Antibody mutations against a PqqD family protein

A phenylalanine on one of the target's helices stood out at this site, with an arginine a turn away and a strand close by that offered backbone hydrogen bonds. The target was a PqqD family protein from the Terrabacteria group, and the binder was an antibody Fv. All structures and binding effects here came from computation, not measurement.

Target sequence: MMKIKSGFIVRKIADQHMTVPVGERSQELHGMIGLNETGAFLWKLLEEDQTEESLVSALTLDYEVTQDQAKTSVQTFLSRLKDEGVLEDE

Starting Fv, numbered sequentially along each chain: VH: EVQLVESGGGLVQPGGSLRLSCAASGFTLSNYAIHWVRQAPGKGLEWVAYINLEGGSTDYADSVKGRFTISADTSKNTAYLQMNSLRAEDTAVYYCARISGEGGVYVVLGFSYWGQGTLVTVSS VL: DIQMTQSPSSLSASVGDRVTITCRASQDILILLAWYQQKPGKAPKLLIYSASRLQSGVPSRFSGSGSGTDFTLTISSLQPEDFATYYCQQSYSTRWTFGQGTKVEIK

A model of the two together, with the target as the first chain:
């Protein structure tokens, strides 16, 4: 189970999204991450506990992507989020 | 390879109209906002407008609001800037621009792709 | 609109000099600032995004810093191809406004 740490919001800017640390996290500028619509969708889901499988399923239901494309996108997304230190899961 | 090609510039009299095109290739227009940025001769860059088809939103600089209209034709993968009631101060090179993707779902918040520009001259 | 003010408006420098250009926003824009280089007759080229992240293909002598309202572009050792005009640009609001530009000339 994986979840985004509390203290972030998603700000929409023109055609893209930016994660913004707020409150107690306002000093964590490395957690500011630019996301397209699909990324913002996955981020929103991760505001609750999710698995890789649940994220892949959500993408294939809402977007015109194959199972393999969705799996690759989710894995790349989660890898970067781990590197940026924004996931609660250890 | 992402490409943007502007066209439709030319000489027009004050009060006239002109329509610029921004033909996109290497990506689907509906997935990214297209911005117009202009540069008057010898001057700096000025943001003009954007269109985001995904969210259905547009916005304009105060200097052009009410006179310029941005639109798109997804079947032609092309954005348009309709310029009405043109003034001498609208004389500029007009660029269309887009952000880049950064692998997967990540994006760069800055204009990585620009067209070559098209010159609009508003003069008697 | 968010006003972006660059300093200086122009500067003269020699090859090998360290060059610093500043950009000040009229309000807090977090790190949502980009830097562009433009040569005459060409479209602008993105150098730095998110205040400090180097765009792919841009030489490491370019660096950016700052957050909030005050931002800096630094060229650690100026090269002949770096004589150009530089612009900052905020992406905090939907109206992405530019600074007035800084021209870097040969001394």
């Amino acid at each position: 189970m994986m979840k985004i740490k509390s203290g972030f919001i998603v700000r929409k800017i023109a055609d893209q999204h930016m994660t913004v640390p707020v409150g107690e996290r306002s000093q964590e500028l490395h957690g500011m991450i630019g996301l397209n619509e699909t990324g913002a969708f996955l981020w929103k889901l991760l505001e609750e506990d999710q698995t890789e499988e649940s994220l892949v399923s959500a993408l294939t239901l809402d977007y015109e992507v194959t199972q393999d494309q969705a799996k690759t996108s989710v894995q790349t997304f989660l890898s970067r989020l781990k590197d940026e230190g924004v996931l609660e899961d250890e | 390879e992402v490409q943007l090609v502007e066209s439709g510039g030319g000489l027009v009299q004050p009060g006239g109209s002109l329509r610029l095109s921004c033909a996109a290739s290497g990506f689907t227009l509906s997935n990214y906002a297209i911005h117009w940025v202009r540069q008057a001769p010898g001057k700096g860059l000025e943001w003009v407008a954007y269109i985001n088809l995904e969210g259905g939103s547009t916005d304009y600089a105060d200097s052009v609001k009410g006179r310029f209209t941005i639109s798109a034709d997804t079947s032609k993968n092309t954005a348009y800037l309709q310029m009405n009631s043109l003034r001498a101060e609208d004389t500029a090179v007009y660029y269309c621009a887009r952000i880049s993707g950064e692998g997967g779902v990540y994006v760069v918040l800055g204009f990585s792709y620009w067209g070559q520009g098209t010159l609009v001259t508003v003069s008697s | 609109d968010i006003q972006m003010t660059q300093s200086p408006s122009s500067l003269s420098a020699s090859v090998g000099d360290r060059v610093t250009i500043t950009c000040r926003a009229s309000q807090d824009i977090l790190i949502l600032l980009a830097w562009y280089q433009q040569k005459p007759g060409k479209a602008p080229k993105l150098l730095i995004y998110s205040a400090s992240r180097l765009q792919s293909g841009v030489p490491s002598r370019f660096s950016g810093s700052g957050s909030g309202t005050d931002f800096t572009l630094t060229i650690s050792s100026l090269q002949p191809e770096d004589f150009a005009t530089y612009y900052c640009q905020q992406s905090y609001s939907t109206r992405w406004t530019f600074g007035q530009g800084t021209k870097v000339e040969i001394k």

At the start, CDR-H3 lay along the target's I33 to N36 and reached that phenylalanine, F77. CDR-H2 met the target's A14 and D15 loop, while CDR-L1 covered a hydrophobic patch around its M32.

The first mutant, heavy-chain N52V and L109V with light-chain Y92R, ranked far worse than the start. The original residues had touched the target at D15, at Q16 and M18, and at R11, respectively. No reliable pose emerged, so repulsion between the new arginine and target R11 was only one possible explanation.

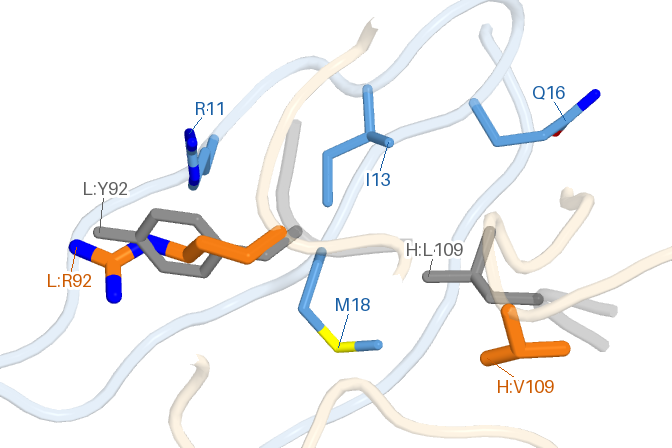
Light-chain Y92R and heavy-chain L109V laid onto the earlier pose, with old side chains gray, new ones orange and target R11, I13, Q16 and M18 blue. The close-ups each come from a single predicted structure, whose polar contacts are dashed; the text counts only contacts that most of the models share.

Heavy-chain Y106N with light-chain I31L ranked worse. The CDR-H3 tyrosine had rested against target I33, L35, F77 and R80 and hydrogen-bonded to the F77 backbone, whereas asparagine engaged only G34. The light-chain leucine kept target L29 but lost M32, and the pose shifted, rearranging contacts around target D15. Losing the ring seemed the likelier cost.

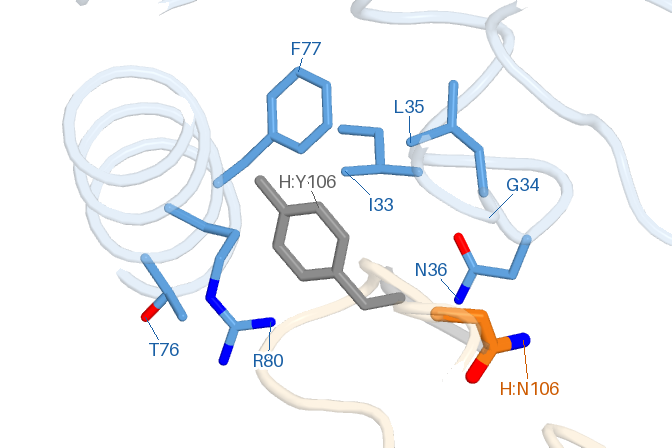
Heavy-chain Y106N near target I33, G34, L35, F77 and R80.

Pairing heavy-chain I99G with Y106N also ranked worse than the start. Besides losing the tyrosine, this mutant gave up the side chain that had touched target Q16. Both mutations removed packing surface, but the predicted complex was too uncertain to interpret.

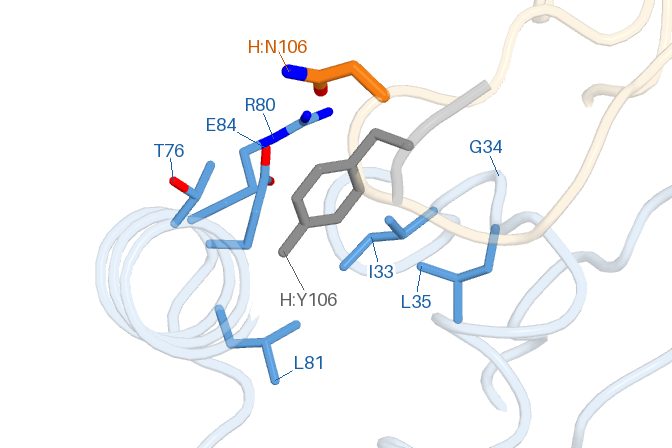
Heavy-chain Y106N laid onto the earlier pose near target I33, L35 and R80.

Heavy-chain E54N and Y106W together ranked worse. The first removed a negative charge near target E37, and the second enlarged the ring while dropping its hydroxyl. Tryptophan may have fitted poorly beside target F77, though there was no dependable pose to check.

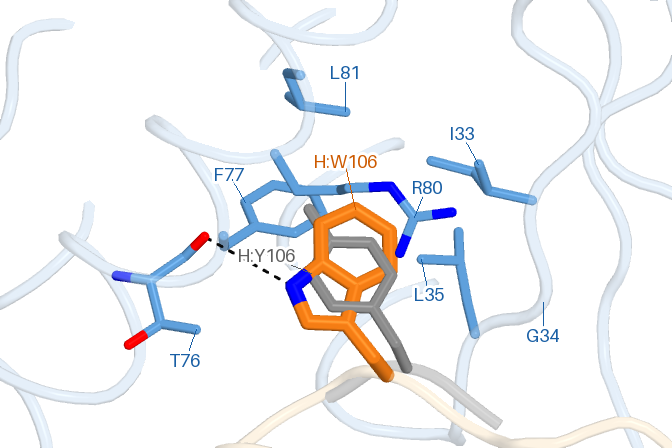
Heavy-chain Y106W among target I33, L35, F77 and R80.

With heavy-chain N52Y and light-chain I31V, the ranking stayed about level, and the start remained the running best. The asparagine had packed against target D15, while the tyrosine only grazed D15, Q16 and E37. The shorter valine held target L29 but lost M32, and heavy-chain V107 lost target Q16. These losses were apparently tolerated or offset.

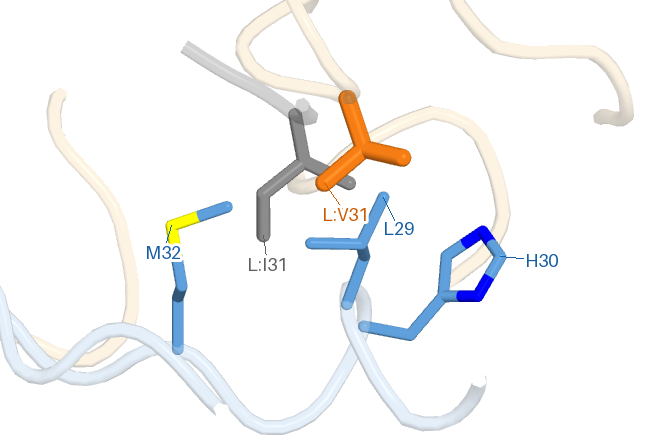
Light-chain I31V beside target L29, H30 and M32.

Light-chain I31L and L32F ranked better and became the running best. Leucine kept the isoleucine's contacts with target L29 and M32. At position 32, packing moved from target I13 and M18 to M18, V20 and M32. Aromatic rings often sit well against methionine, which may have helped, but neither mutation was tested alone.

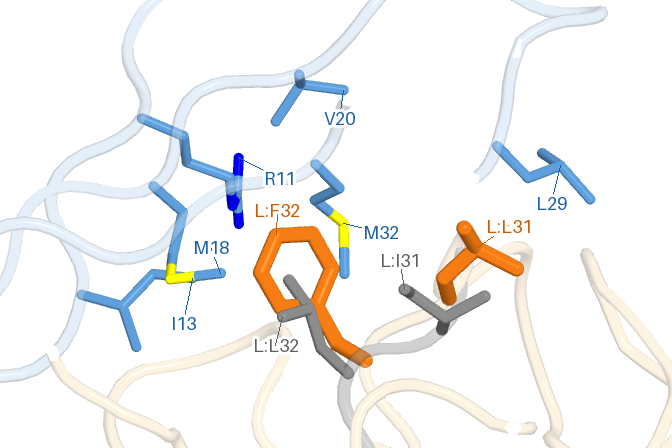
Light-chain L32F and I31L with target I13, M18, V20, L29 and M32.

On that background, heavy-chain I99T and V105T ranked far worse. The isoleucine had touched target Q16, and the valine had nestled against T38, G39 and F77 while pairing its backbone with N36. The mutant could not be placed reliably. Threonine has nearly valine's shape, so burying a hydroxyl was a plausible penalty.

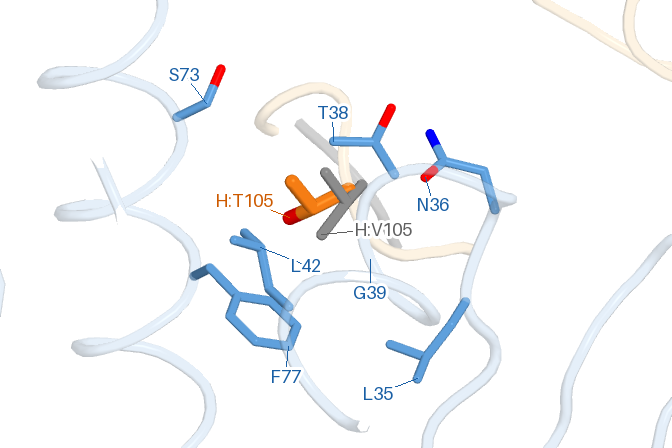
Heavy-chain V105T near target N36, T38, G39 and F77.

Heavy-chain V107K plus light-chain L30F ranked far worse too. The valine had lain across target Q16, G34, L35 and N36, bonded backbone to backbone with G34, while the leucine had only brushed V20. Forcing a long, charged lysine against that strand seemed the greater risk, although no trustworthy structure supported this.

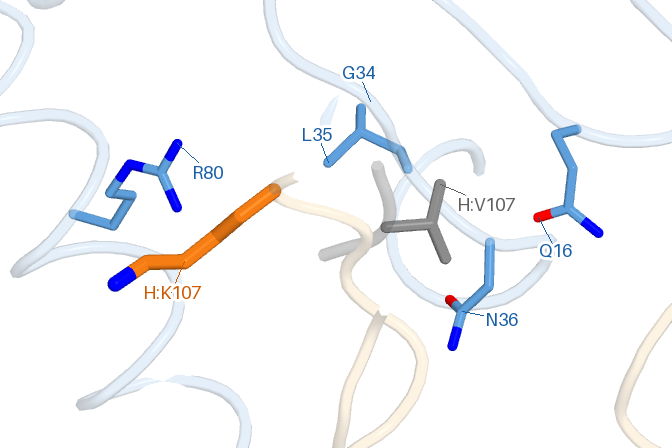
Heavy-chain V107K laid onto the earlier pose beside target Q16, G34, L35 and N36.

A mutant carrying heavy-chain Y50N and light-chain S93V ranked far worse. The tyrosine had leaned on target A14, and the serine had scarcely reached R11 and I13. The binding mode was left unresolved, and those modest contacts did not readily explain so large a drop.

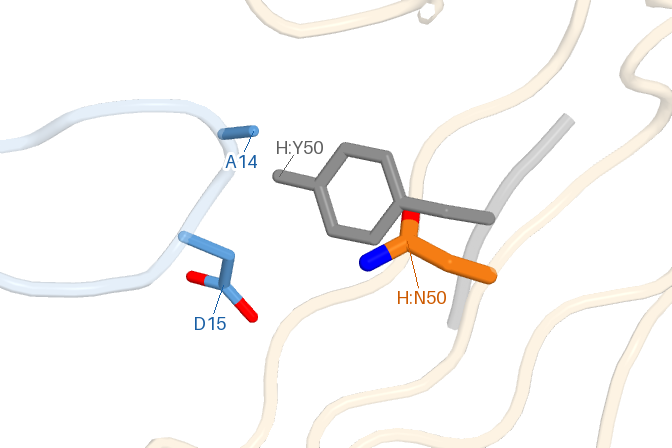
Heavy-chain Y50N beside target A14 and D15.

Heavy-chain G55R, combined with the light-chain reversion F32L, ranked better, and both were carried forward. The CDR-H2 glycine had made no lasting contact. Arginine packed against target K12 and D15 and formed salt bridges with D15 and E37, which plausibly outweighed its closeness to the positive K12. The restored leucine touched target I13 and M32, giving up the ring's contacts with M18 and V20. Hydrogen bonds also appeared from heavy-chain Y50 to target D15, heavy-chain G104 to target N36 and light-chain Y92 to target A14, while heavy-chain Y50 and N52 lost earlier contacts with the A14 and D15 loop.

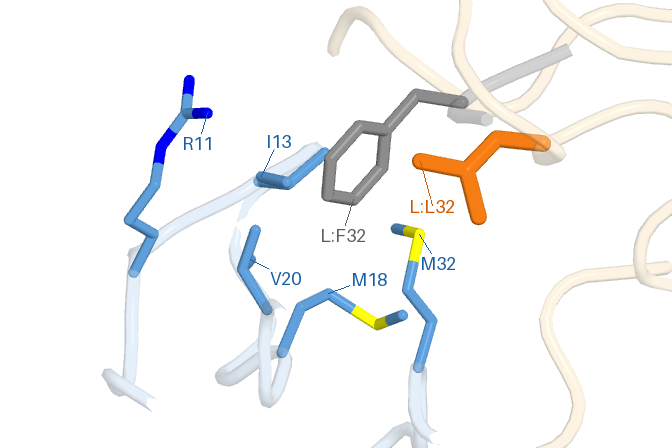
Light-chain F32L with target I13, M18, V20 and M32.

Against this running best, heavy-chain G104D and Y106D ranked far worse. D104 hydrogen-bonded to target N36 and S73, and D106 made a salt bridge with target R80. However, the tyrosine's broad packing vanished, heavy-chain E102 lost its own bridge to R80, and heavy-chain V105 lost its backbone bond to N36. The new polar contacts apparently could not repay those losses.

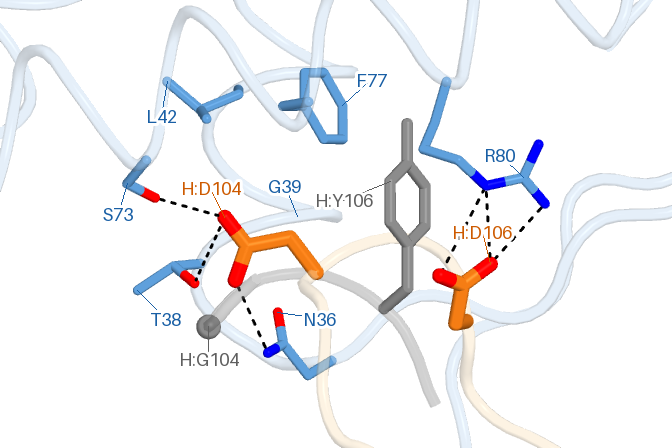
Heavy-chain Y106D and G104D near target N36, S73, F77 and R80.

Heavy-chain V107I with light-chain W96Y ranked worse. Isoleucine preserved the backbone bond to target G34 and the packing along G34 to N36, and tyrosine touched target A14 as tryptophan had. The contacts left this result unexplained.

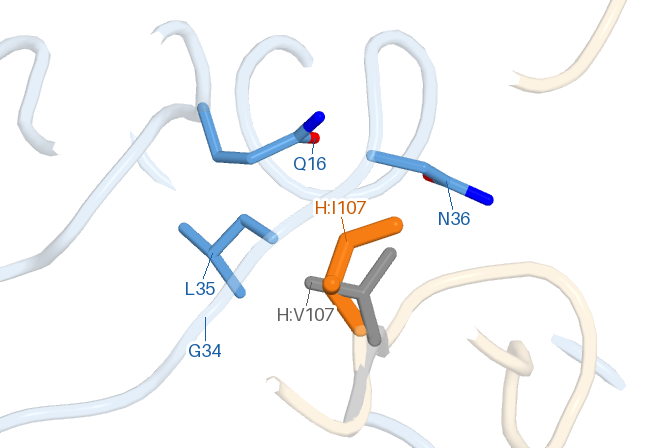
Heavy-chain V107I beside target Q16, G34, L35 and N36.

Combining heavy-chain G104S and V105L with light-chain S93L gave a far worse ranking. S104 added a hydrogen bond to target S73, and L105 reached target T38 and S73 as well as G39 and F77. Light-chain position 93 still only skimmed target A14, but neighbouring Y92 lost its backbone bond there. That loss or crowding in CDR-H3 may have outweighed the added contacts.

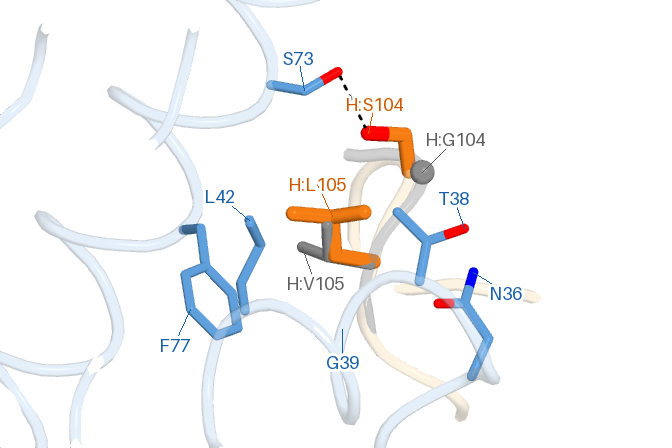
Heavy-chain V105L and G104S near target N36, T38, G39, S73 and F77.

Heavy-chain Y106S with light-chain L30N and Y92L ranked far worse. These replaced the ring beside target F77, a leucine against M32, and a tyrosine that had touched I13 and paired its backbone with A14. No convincing pose was found, but trimming hydrophobic surface from both chains probably contributed.

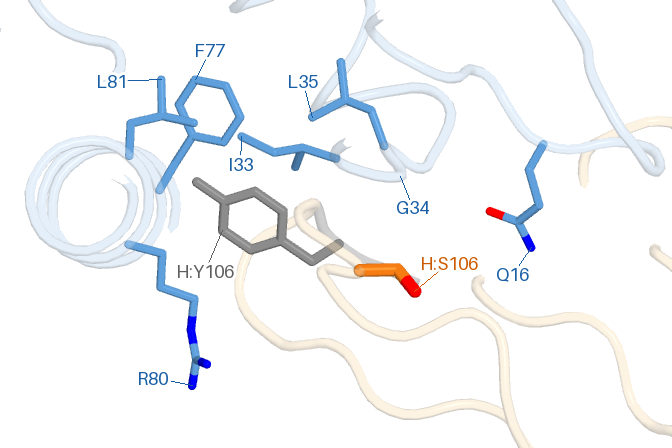
Heavy-chain Y106S among target I33, L35, F77 and R80.

Heavy-chain L29I and E102Y with light-chain W96R ranked better, and all three entered the running best. Y102 traded the glutamate's salt bridge with target R80 for a hydrogen bond to it, plus packing against T76. Heavy-chain position 29 had no steady contact before or after, and light-chain R96 only grazed target A14, where tryptophan had packed. Heavy-chain I99 regained target Q16. The tyrosine offered the most direct explanation, though it was not isolated.

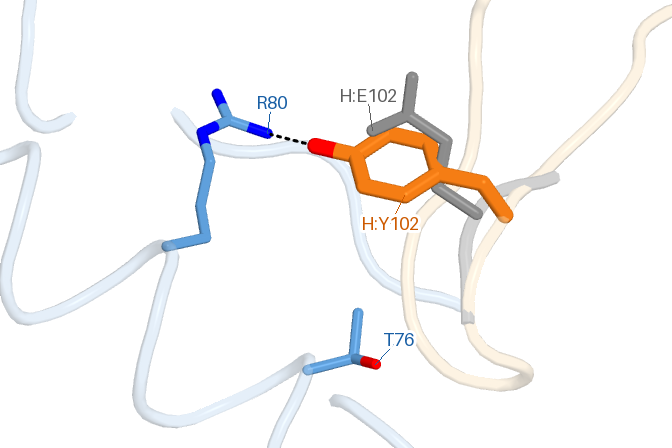
Heavy-chain E102Y beside target T76 and R80.

Heavy-chain Y102Q and light-chain L31Q ranked worse. Q102 lost target T76 and hardly reached R80, consistent with a useful role for the ring. Q31 still touched target L29 and M32, but its polar amide probably suited them less well than leucine had.

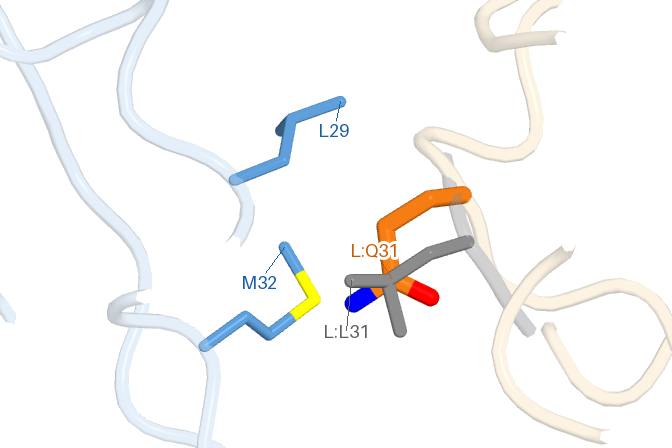
Light-chain L31Q beside target L29 and M32.

Heavy-chain G103R with Y106L ranked worse as well. Arginine kept the backbone bond to target S73 and added packing against T76, but leucine retained only R80 of the tyrosine's partners. Heavy-chain Y102 lost target T76 and R80, and heavy-chain R55 lost its packing against target K12. The leucine may have underfilled its site while the new arginine displaced Y102.

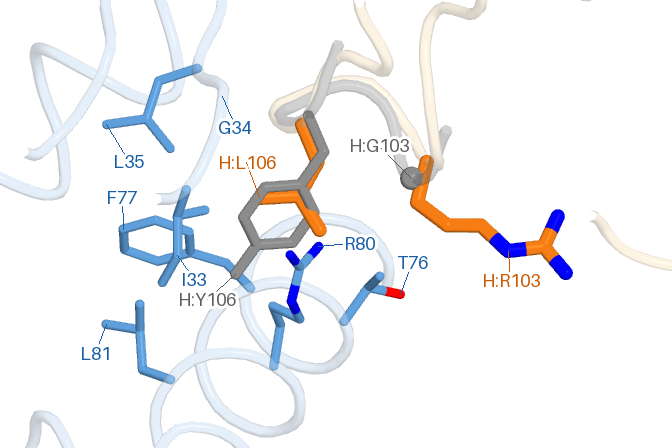
Heavy-chain Y106L and G103R near target I33, L35, T76, F77 and R80.

The overall best carried heavy-chain L29I, G55R and E102Y with light-chain I31L and W96R. It ranked far better than the start, and its interface was predicted with confidence.

Its sequence: VH: EVQLVESGGGLVQPGGSLRLSCAASGFTISNYAIHWVRQAPGKGLEWVAYINLERGSTDYADSVKGRFTISADTSKNTAYLQMNSLRAEDTAVYYCARISGYGGVYVVLGFSYWGQGTLVTVSS VL: DIQMTQSPSSLSASVGDRVTITCRASQDILLLLAWYQQKPGKAPKLLIYSASRLQSGVPSRFSGSGSGTDFTLTISSLQPEDFATYYCQQSYSTRRTFGQGTKVEIK

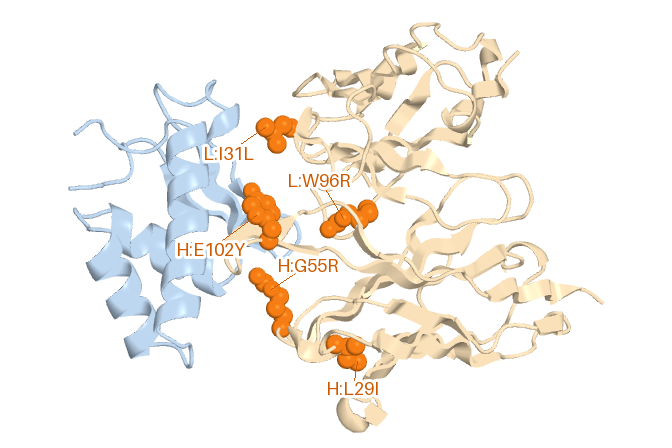
The final complex, with the target pale blue, the binder pale orange and side chains that differ from the start as orange spheres.

The predictions favored a CDR-H3 that paired its backbone with target G34 and N36, with compact valines at heavy-chain 105 and 107 and glycines at 103 and 104. They favored tyrosine at heavy-chain 106, supplying both a ring and a hydrogen bond at target F77. Every mutant that replaced it ranked worse or far worse, although each carried other mutations too.

Around that core, the best-ranked design had tyrosine at heavy-chain 102 for target T76 and R80, and heavy-chain Y50, N52 and R55 as polar partners for target D15. Hydrophobic side chains at light-chain 30 to 32 covered the target's M32 patch, and light-chain Y92 covered target I13. The predictions disfavored mutants that put charge, polarity or extra bulk at heavy-chain 104, 105 or 107, or that gave up aromatic packing for a salt bridge to target R80.